Q: How does an antibody grip a site where exposed hydrophobic side chains lie among small polar groups, beside an acidic loop that carries an arginine? The target is an Imm33 domain-containing immunity protein from Actinomycetaceae.

Target sequence: MADTQSPEIPEFIPKSGACLVTNTILSGEGRLKWCVREESARPEDNGWRFFSHIDTDEYLADPSNFTVISFNHAIRIEPAVMGLYDLPVGTDVQLVVDEKGRRFMDNETGDVVIGPSSDGDSPEDTHED

Starting Fv, with VH and VL each numbered sequentially: VH: EVKLEESGGGLVQPGGSMKLSCAASGFFFEYLLVDWVRQSPEKGLEWVAEIQNPDLGNAIHYAESVKGRFTVSRDDSKSSVYLQMNSLRAEDTGIYYCSGSWFKYWGQGTLVTVSA VL: QVVLTQSPGIMSASPGEKVTITCSASSSSSYMYWFQQKPGTSPKLWIYSTKKLYSGVPARFRGSGSGTSYSLTISRMEAEDAATYYCQQVKDNTVTFGGGTKLEIK

Computed backbone of the complex, before any changes:
């Protein structure tokens, strides 16, 4: 009983694979806030993990609190994650939403990785680090 | 939390048919991918089939030993996955488990006995 | 086609002994999963992604390996660890289990 395509989940990025999302994002209790890319758990896993703003460290430590979804479905939930797709394993960013728009900020450096910079010091404006 | 429960097993003659059900309870059935795994004393655990979420690209895969005889399907309105087994053979005898979300969740199993 | 060969098929260990169960794959892979099963119960995911312990798994368990050679180790055997352990791989949309290792307590 193969379904060749779900009409409600567009293919934003072809063959982008699967990722993990916390159940609080899927239930609607939390909003997608924190994004990390780690090593794949199996072949179709692209390594992306998405956490909500209400997820505690204890909640995140339990693998049973995560659900497998397509990366395109994660984009449907939060379109800003489309920009994350090609970032490397080890990426650790948070989504910031304010009057300047949506942007991802590196949790270690505080730099804007994706999206508008607050003062023009975006990564695109700097020479190689 | 996802919970899985298999049903529909029993005694069947060789060449017969049987349909197993895997009822899921949990908020996220539409994202639940399911693998059927069977177990016998002779072979241990043996993977049978997988049905993936539609949005993951490939919907259904079968072990070579059951291809053409078994069919997996899902019914989202009933939160259930099914395994239709046709042309059953003695070697199909075993406990059939449904397992979900990359083998994180397992039902209790249902016994299928194929014997004359 | 991947073949997973577990060794030994059956073994016994005394409380406190170190236990090592191996799983050899016929082709190289980046992934190995391990399952624990006790009589009359369903398998339980025990170790995933080669070395990560699943929820509730005691810290005395360790997974290791790469390529074609993988192992599950118990640093100090306890009576509750008596079970059958299965390794598993996914490759080319096909799931393969090892033949199992039955671990008994002396």
């Amino acid at each position: 009983m193969a379904d060749t395509q779900s009409p409600e989940i567009p293919e934003f990025i072809p063959k982008s694979g699967a990722c993990l999302v916390t159940n609080t994002i899927l239930s609607g209790e939390g909003r997608l806030k924190w994004c990390v890319r780690e090593e794949s758990a199996r072949p179709e896993d692209n390594g992306w993990r998405f956490f909500s703003h209400i997820d505690t460290d204890e909640y995140l430590a339990d693998p049973s609190n995560f659900t497998v979804i397509s990366f395109n479905h994660a984009i449907r939930i939060e379109p800003a994650v489309m920009g994350l797709y090609d970032l490397p394993v080890g990426t650790d960013v948070q989504l910031v939403v304010d009057e300047k728009g949506r942007r991802f900020m590196d949790n270690e450096t505080g730099d804007v990785v994706i999206g508008p910079s607050s003062d023009g010091d975006s990564p695109e404006d700097t020479h190689e680090d | 939390e996802v919970k899985l429960e298999e049903s529909g097993g029993g005694l069947v003659q060789p060449g017969g048919s049987m349909k197993l059900s895997c009822a899921a309870s949990g908020f996220f059935f539409e994202y639940l991918l399911v693998d059927w795994v069977r177990q016998s004393p002779e072979k241990g655990l043996e993977w049978v089939a997988e049905i993936q979420n539609p949005d993951l690209g490939n919907a259904i895969h079968y072990a070579e030993s059951v291809k053409g005889r078994f069919t997996v399907s899902r019914d989202d309105s009933k939160s259930s996955v099914y395994l239709q087994m046709n042309s059953l053979r003695a070697e199909d005898t075993g406990i059939y488990y449904c397992s979900g979300s990359w083998f994180k969740y397992w039902g209790q199993g249902t016994l299928v006995t194929v014997s004359a | 086609q991947v073949v997973l060969t577990q060794s030994p098929g059956i073994m016994s260990a005394s409380p406190g002994e170190k236990v090592t169960i191996t799983c050899s794959a016929s082709s190289s892979s980046s992934y190995m999963y391990w399952f624990q099963q006790k009589p009359g119960t369903s398998p339980k995911l025990w170790i995933y992604s080669t070395k990560k312990l699943y929820s509730g798994v005691p810290a005395r368990f360790r997974g290791s390996g790469s390529g074609t050679s993988y192992s599950l180790t118990i640093s100090r055997m306890e009576a509750e660890d008596a079970a059958t352990y299965y390794c598993q791989q996914v490759k080319d949309n096909t799931v393969t289990f090892g033949g199992g290792t039955k671990l008994e307590i002396k």

A: It has to cover nonpolar surface while giving partners to the polar groups it takes out of water. The structures and binding effects described here may be plausible, but all are computed, not measured.

Q: The first mutant pairs VH L33I and L56F. Leu33 in CDR-H1 rests on target Val68, and Leu56 in CDR-H2 on target Ala18 and Ser70. Do these edits leave binding intact?

A: Yes, and they improve predicted binding, so this becomes the working design. VH Ile33 still meets target Val68, while VH Phe56 keeps the old contacts and adds target Gly17 and Ile69. Elsewhere, VL Ser49 gains a hydrogen bond to the backbone of target Ser40, and VH Trp102 loses one to target Glu44. The ring probably covers the target's strands more fully, though neither edit can be credited alone.

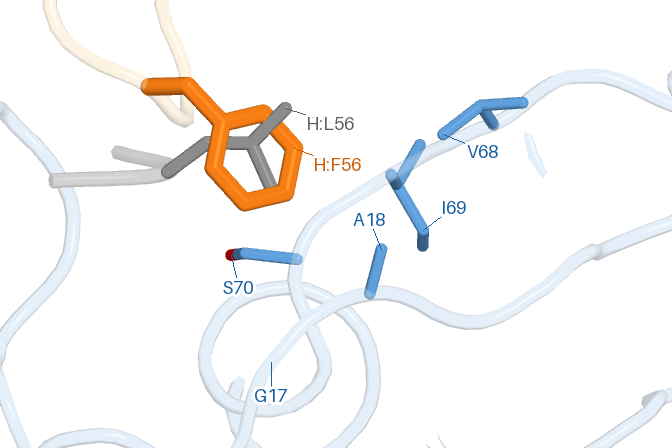
VH L56F near target Gly17, Ala18, Ile69 and Ser70, with the old side chain gray, the new one orange and target residues blue. Throughout, dashed lines are the polar contacts of just the one model drawn; the text goes by what most predictions agree on, which may be fewer bonds.

Q: VL Asn93 in CDR-L3 has no lasting contact with the target. Is N93H a neutral change for binding?

A: Yes, it is predicted to be about neutral, and the working design keeps asparagine. Histidine finds no steady partner either, which probably explains the indifference, although VL Ser55 slips off target Pro63.

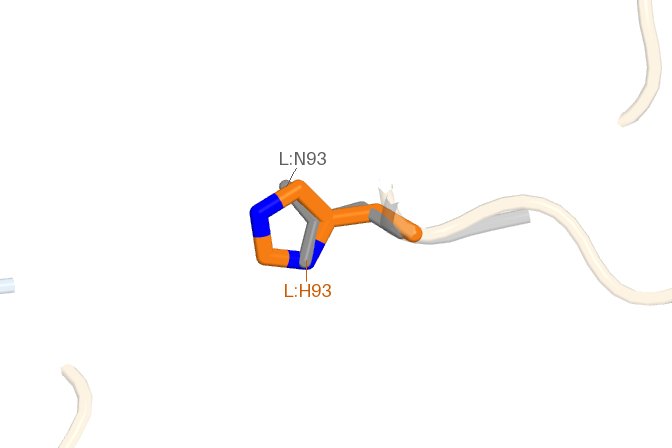
VL N93H, with no target residue close enough to be drawn.

Q: VH Asp55 in CDR-H2 lies against target Ser70 and His73, hydrogen bonding to both side chains and to the serine's backbone. Does D55Y make the binder stick better?

A: No, predicted binding is far worse, and the edit is dropped. The mutant has no reliable modelled placement, so its contacts are unknown. A bulky phenol probably cannot replace a compact carboxylate among closely spaced hydrogen bond donors.

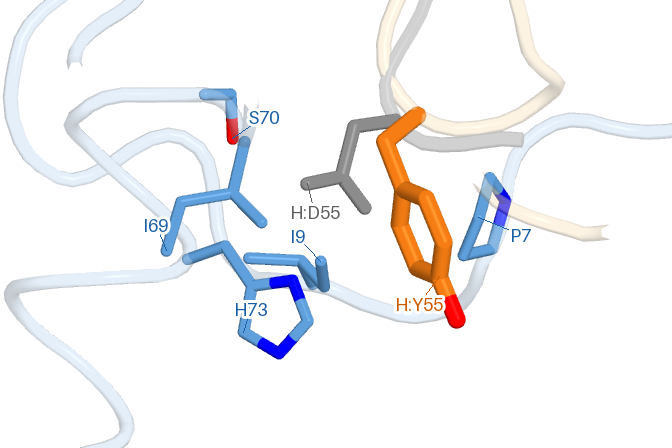
VH D55Y near target Ile9, Ile69, Ser70 and His73.

Q: VH Tyr105 in CDR-H3 touches target Ser64 and hydrogen bonds to its backbone. What is the expected binding outcome of Y105F?

A: Greatly improved binding is expected, and the edit joins the working design. VH Phe105 gives up the hydrogen bond but lies against target Pro63 as well as Ser64. Removing the hydroxyl may let the ring settle onto the proline, and a hydrogen bond that merely replaces one to water can be worth little.

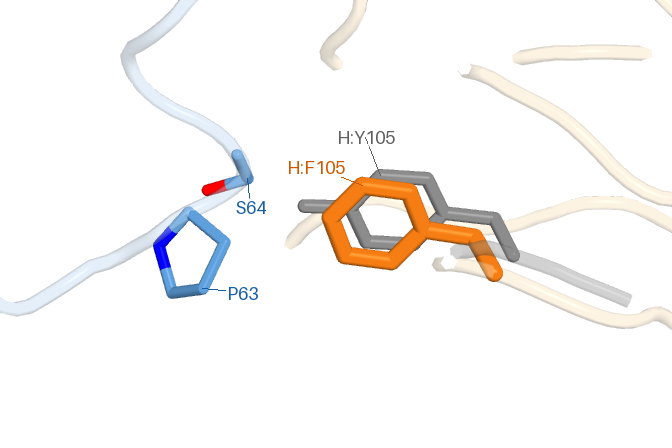
VH Y105F beside target Pro63 and Ser64.

Q: Take VH D55E with F105L, changing the aspartate at target Ser70 and His73 and the ring on target Pro63 and Ser64. In what direction, if any, would binding move?

A: Sharply downward in the prediction, so neither edit is kept. VH Glu55 preserves the hydrogen bonds, but VH Leu105 no longer reaches target Pro63. VH Asn53 also loses its bond to the backbone of target Val68, and VH Phe56 leaves target Gly17. The longer acid may displace CDR-H2, the lost ring may matter, or both.

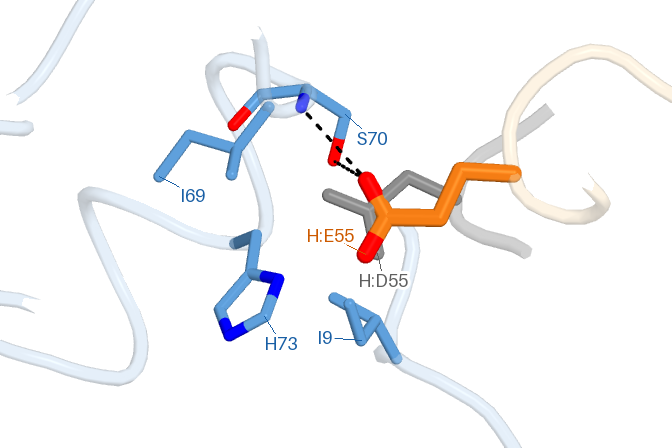
VH D55E near target Ile9, Ile69, Ser70 and His73.

Q: VH Phe28 in CDR-H1 contacts target Asn23, Leu26 and Ser27, while VH Gln52 in CDR-H2 has no steady target partner. Do F28I and Q52N together leave binding intact?

A: Yes, and modelled binding improves, so both enter the working design. VH Ile28 holds the target's helical residues Asn23 and Leu26 but releases Ser27, and VH Asn52 makes no stable contact. The contacts do not explain the gain, and either edit could be responsible.

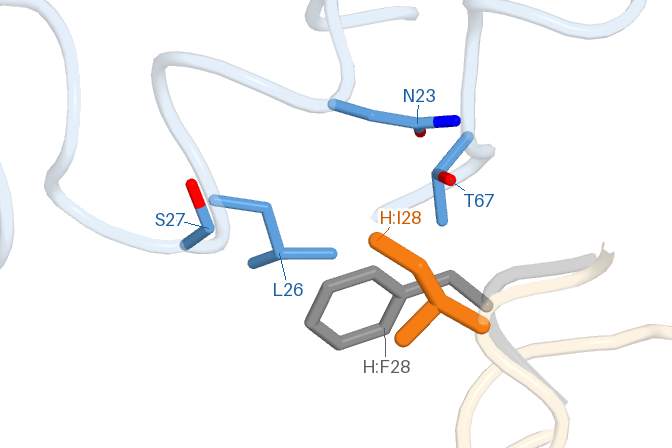
VH F28I near target Asn23, Leu26, Ser27 and Thr67.

Q: VH Ser101 in CDR-H3 only grazes target Phe66 and Val68. Is S101H neutral when combined with VH D55G, at the position bonded to target Ser70 and His73?

A: No, the pair is predicted to be strongly detrimental and is discarded. VH His101 does settle against target Thr67 and Val68, but VH Gly55 merely brushes target Ile9 and Ser70, and VH Phe56 loses target Ile69. The missing hydrogen bonds and a looser loop probably outweigh anything histidine adds.

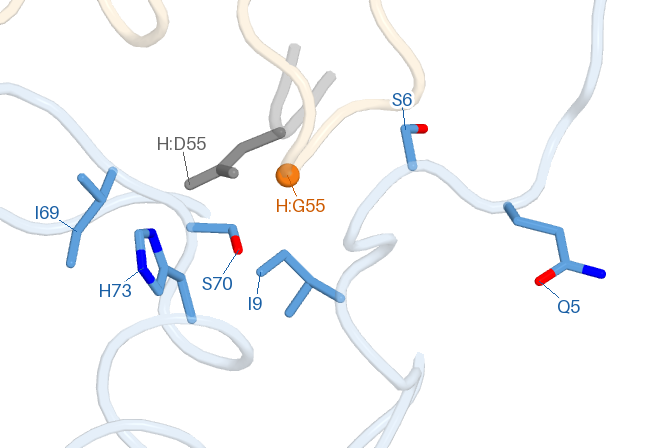
VH D55G near target Ile9, Ile69, Ser70 and His73.

Q: Another mutant combines VH I33F and D55S. Ile33 sits on target Val68, and Asp55 bonds to target Ser70 and His73. Does this one stick better?

A: No, its computed binding is much worse, and the working design stands. VH Phe33 loses target Val68 and only skims Arg42. VH Ser55 still bonds to target His73 and the Ser70 backbone, and touches Ile69, but loses the bond to the Ser70 side chain. The ring may be too large for its space, and a hydroxyl may be an incomplete substitute for a carboxylate.

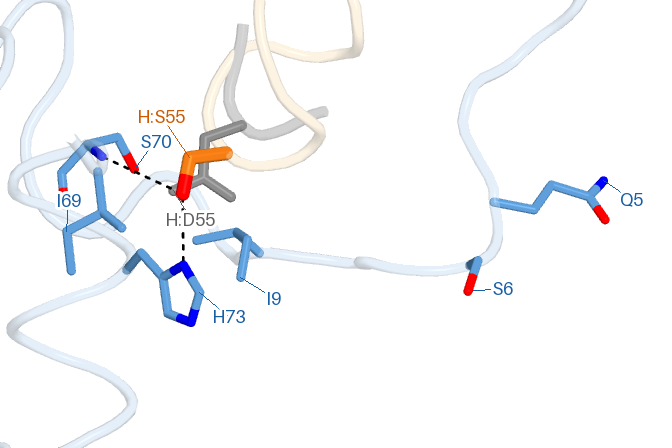
VH D55S near target Ile9, Ile69, Ser70 and His73.

Q: VH Tyr31 in CDR-H1 spans target Leu26, Thr67 and His73, and VH Phe56 covers target Gly17, Ala18, Ile69 and Ser70. What is expected of Y31N with F56L?

A: Greatly diminished binding is expected, so both rings stay. VH Asn31 reaches only target Thr67, and VH Leu56 makes just glancing contact with target Ala18 and Val68. VH Ile28 also comes off the target helix, and VH Asp55 loses a bond to target Ser70. Shrinking both side chains seems to unseat their neighbors too.

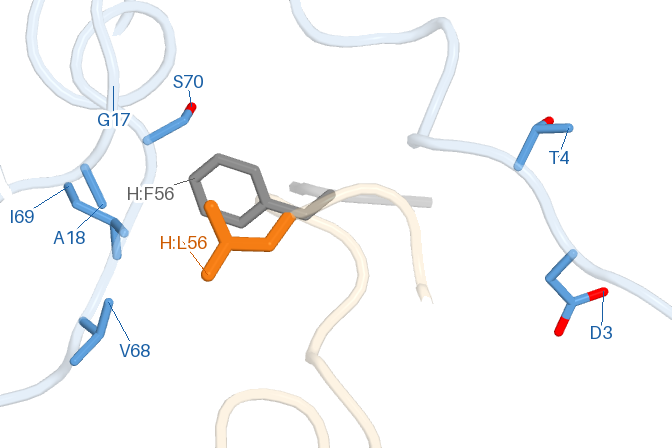
VH F56L near target Gly17, Ala18, Val68, Ile69 and Ser70.

Q: VL Tyr54 in CDR-L2 leans on target Pro63. Which way, if any, would Y54F move binding?

A: Predicted binding stays about where it is, and the edit is not carried forward. VL Phe54 meets the same proline, suggesting that the ring makes this contact and the hydroxyl adds little.

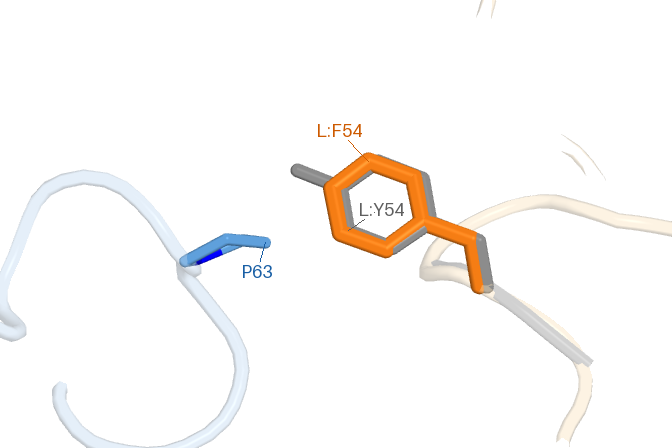
VL Y54F beside target Pro63.

Q: In CDR-L3, VL Val90 touches target Arg42 and Pro43, while VL Asn93 has no steady contact. Do V90E and N93H leave binding intact?

A: No, they impair predicted binding and are left out. VL Glu90 keeps target Pro43 and forms a salt bridge with Arg42, but it also lies close to target Glu44. VL His93 again has no stable partner. Since N93H alone is about neutral in an earlier design, glutamate is the likelier cause: repulsion and the cost of burying a charge may exceed the bridge's value.

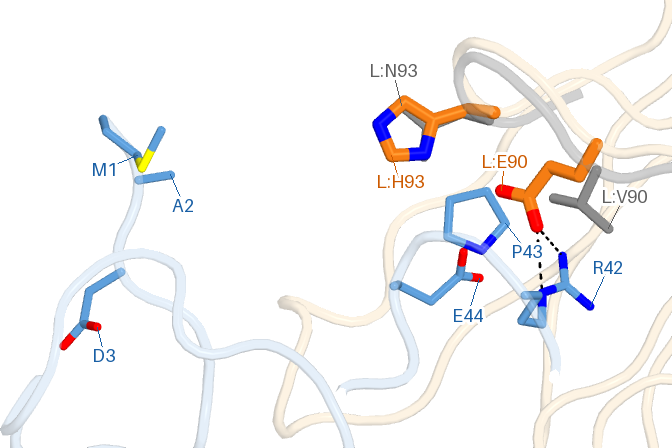
VL V90E and N93H, with target Asp3, Arg42, Pro43 and Glu44.

Q: Is VH Y31W with N52V a neutral change? Tyr31 contacts target Leu26, Thr67 and His73, and Asn52 has no consistent target contact.

A: No, it is predicted to be severely detrimental, and neither edit is adopted. The modelled complex is too uncertain to assign contacts. Tryptophan might crowd the tyrosine's space, or branched valine might distort CDR-H2, but this mutant cannot distinguish the two.

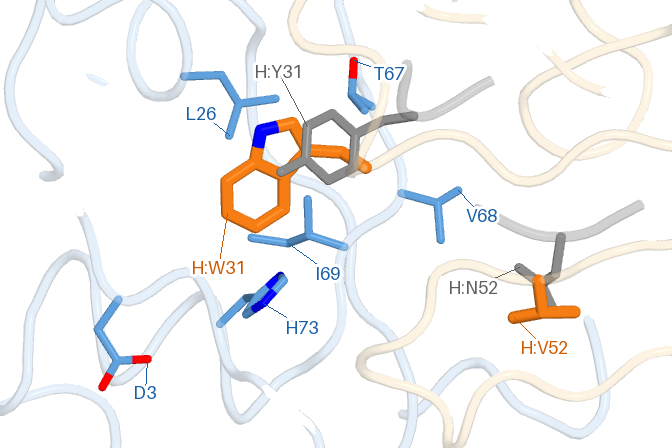
VH Y31W and N52V, with target Asp3, Leu26, Thr67 and His73.

Q: VH Trp102 in CDR-H3 nestles among target Ala18, Arg42, Asp45 and Val68, and VH Phe56 lies over target Gly17, Ala18, Ile69 and Ser70. Do F56R and W102D make the binder stick better?

A: No, predicted binding falls steeply, and the working design is unchanged. No trustworthy bound arrangement emerges. Replacing both rings with charges probably removes the cover from the nonpolar patch around target Ala18, and VH Asp102 could also be repelled by target Asp45.

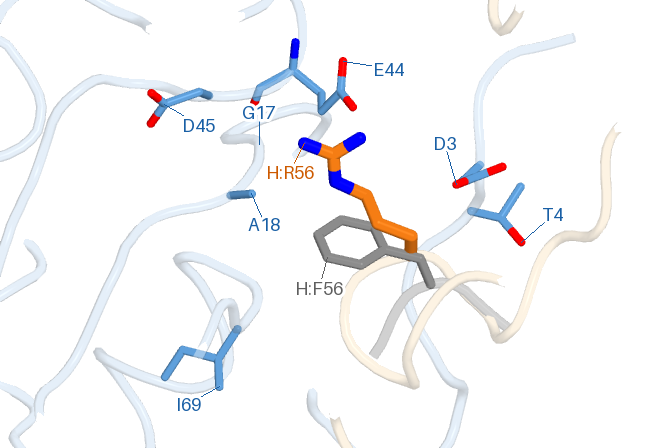
VH F56R laid onto the earlier design's pose, near target Gly17, Ala18, Glu44, Asp45 and Ile69.

Q: What is the expected outcome of VH N52D alone, given that Asn52 has no steady hold on the target?

A: Much weaker binding is expected, so asparagine stays. VH Asp52 makes no stable contact either, and other residues even gain some, so contacts do not account for the drop. One possibility is that the added negative charge is unfavorable near target Asp3 or the binder's own VH Glu50 and Asp55.

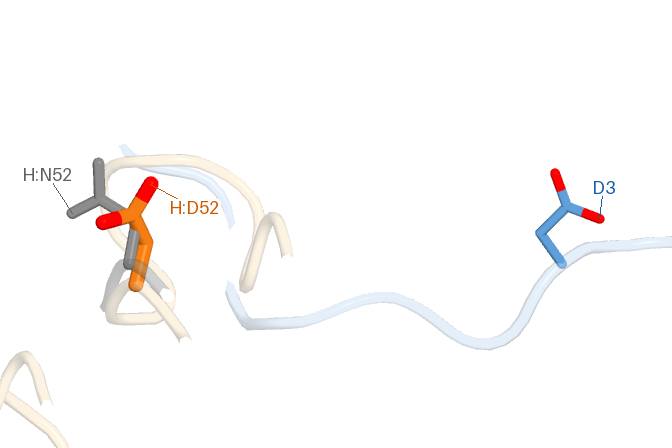
VH N52D near target Asp3.

Q: VH Asp55 bonds to target Ser70 and His73, and VL Tyr31 in CDR-L1 lies along target Ser40 through Pro43. In what direction would VH D55L with VL Y31F move binding?

A: Far downward, by prediction, and both edits are set aside. VH Leu55 touches target Ile69 and His73 without hydrogen bonding, and VL Phe31 loses target Ala41. VH Asn53 also gives up its bond to the backbone of target Val68. Losing the polar network is the likelier cause, though the VL edit may contribute.

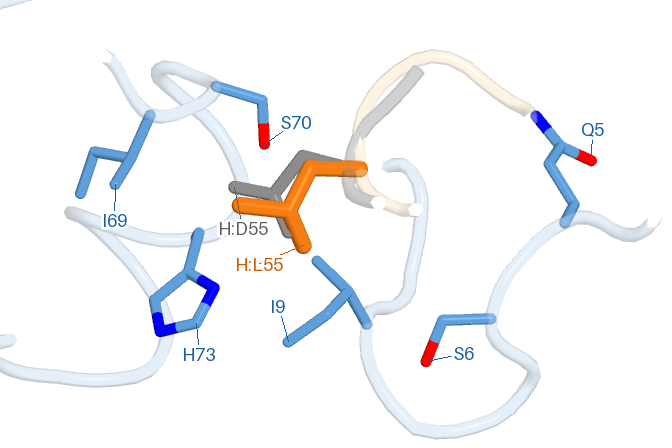
VH D55L near target Ile9, Ile69, Ser70 and His73.

Q: Which design comes out best overall?

A: The working design with VH F28I, L33I, Q52N, L56F and Y105F, and VL unchanged. Its interface is confidently modelled, and it is predicted to bind far better than the start.

Final sequence: VH: EVKLEESGGGLVQPGGSMKLSCAASGFIFEYLIVDWVRQSPEKGLEWVAEINNPDFGNAIHYAESVKGRFTVSRDDSKSSVYLQMNSLRAEDTGIYYCSGSWFKFWGQGTLVTVSA VL: QVVLTQSPGIMSASPGEKVTITCSASSSSSYMYWFQQKPGTSPKLWIYSTKKLYSGVPARFRGSGSGTSYSLTISRMEAEDAATYYCQQVKDNTVTFGGGTKLEIK

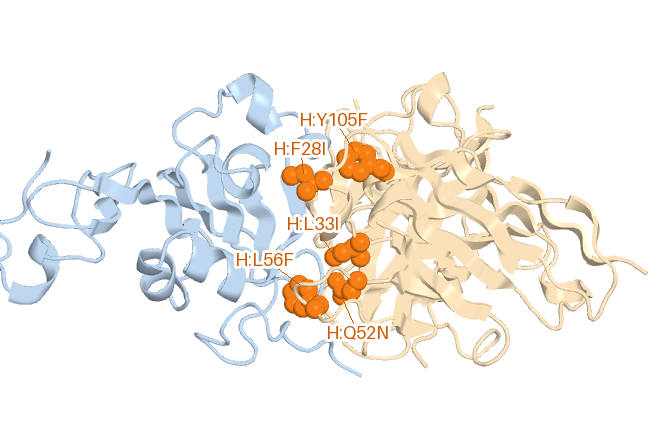
The whole final complex, with the target pale blue, the binder pale orange and side chains that differ from the start as orange spheres.

Q: So what does this target want from a binder?

A: The predictions favor aromatic cover: VH Phe56 and Trp102 around target Ala18, VH Tyr31 across target Leu26, Thr67 and His73, and VH Phe105 on target Pro63. Of these, only the preference for phenylalanine over tyrosine at VH 105 rests on an isolated edit. Isoleucine suits VH 28 against the target helix and VH 33 against target Val68, though both arrive in paired edits.

For polar contacts, they favor VH Asp55 at target Ser70 and His73. Every mutant that replaces it fares far worse, although most carry a second edit. In the best design, target Arg42 has a salt bridge from VH Glu50, with VL Tyr31 and Val90 lying against it.

The predictions argue against new acids at VH 52 and probably VL 90, and against trading the interface rings for small or charged side chains. Phenylalanine at VL 54 and histidine at VL 93 appear tolerated but offer no gain.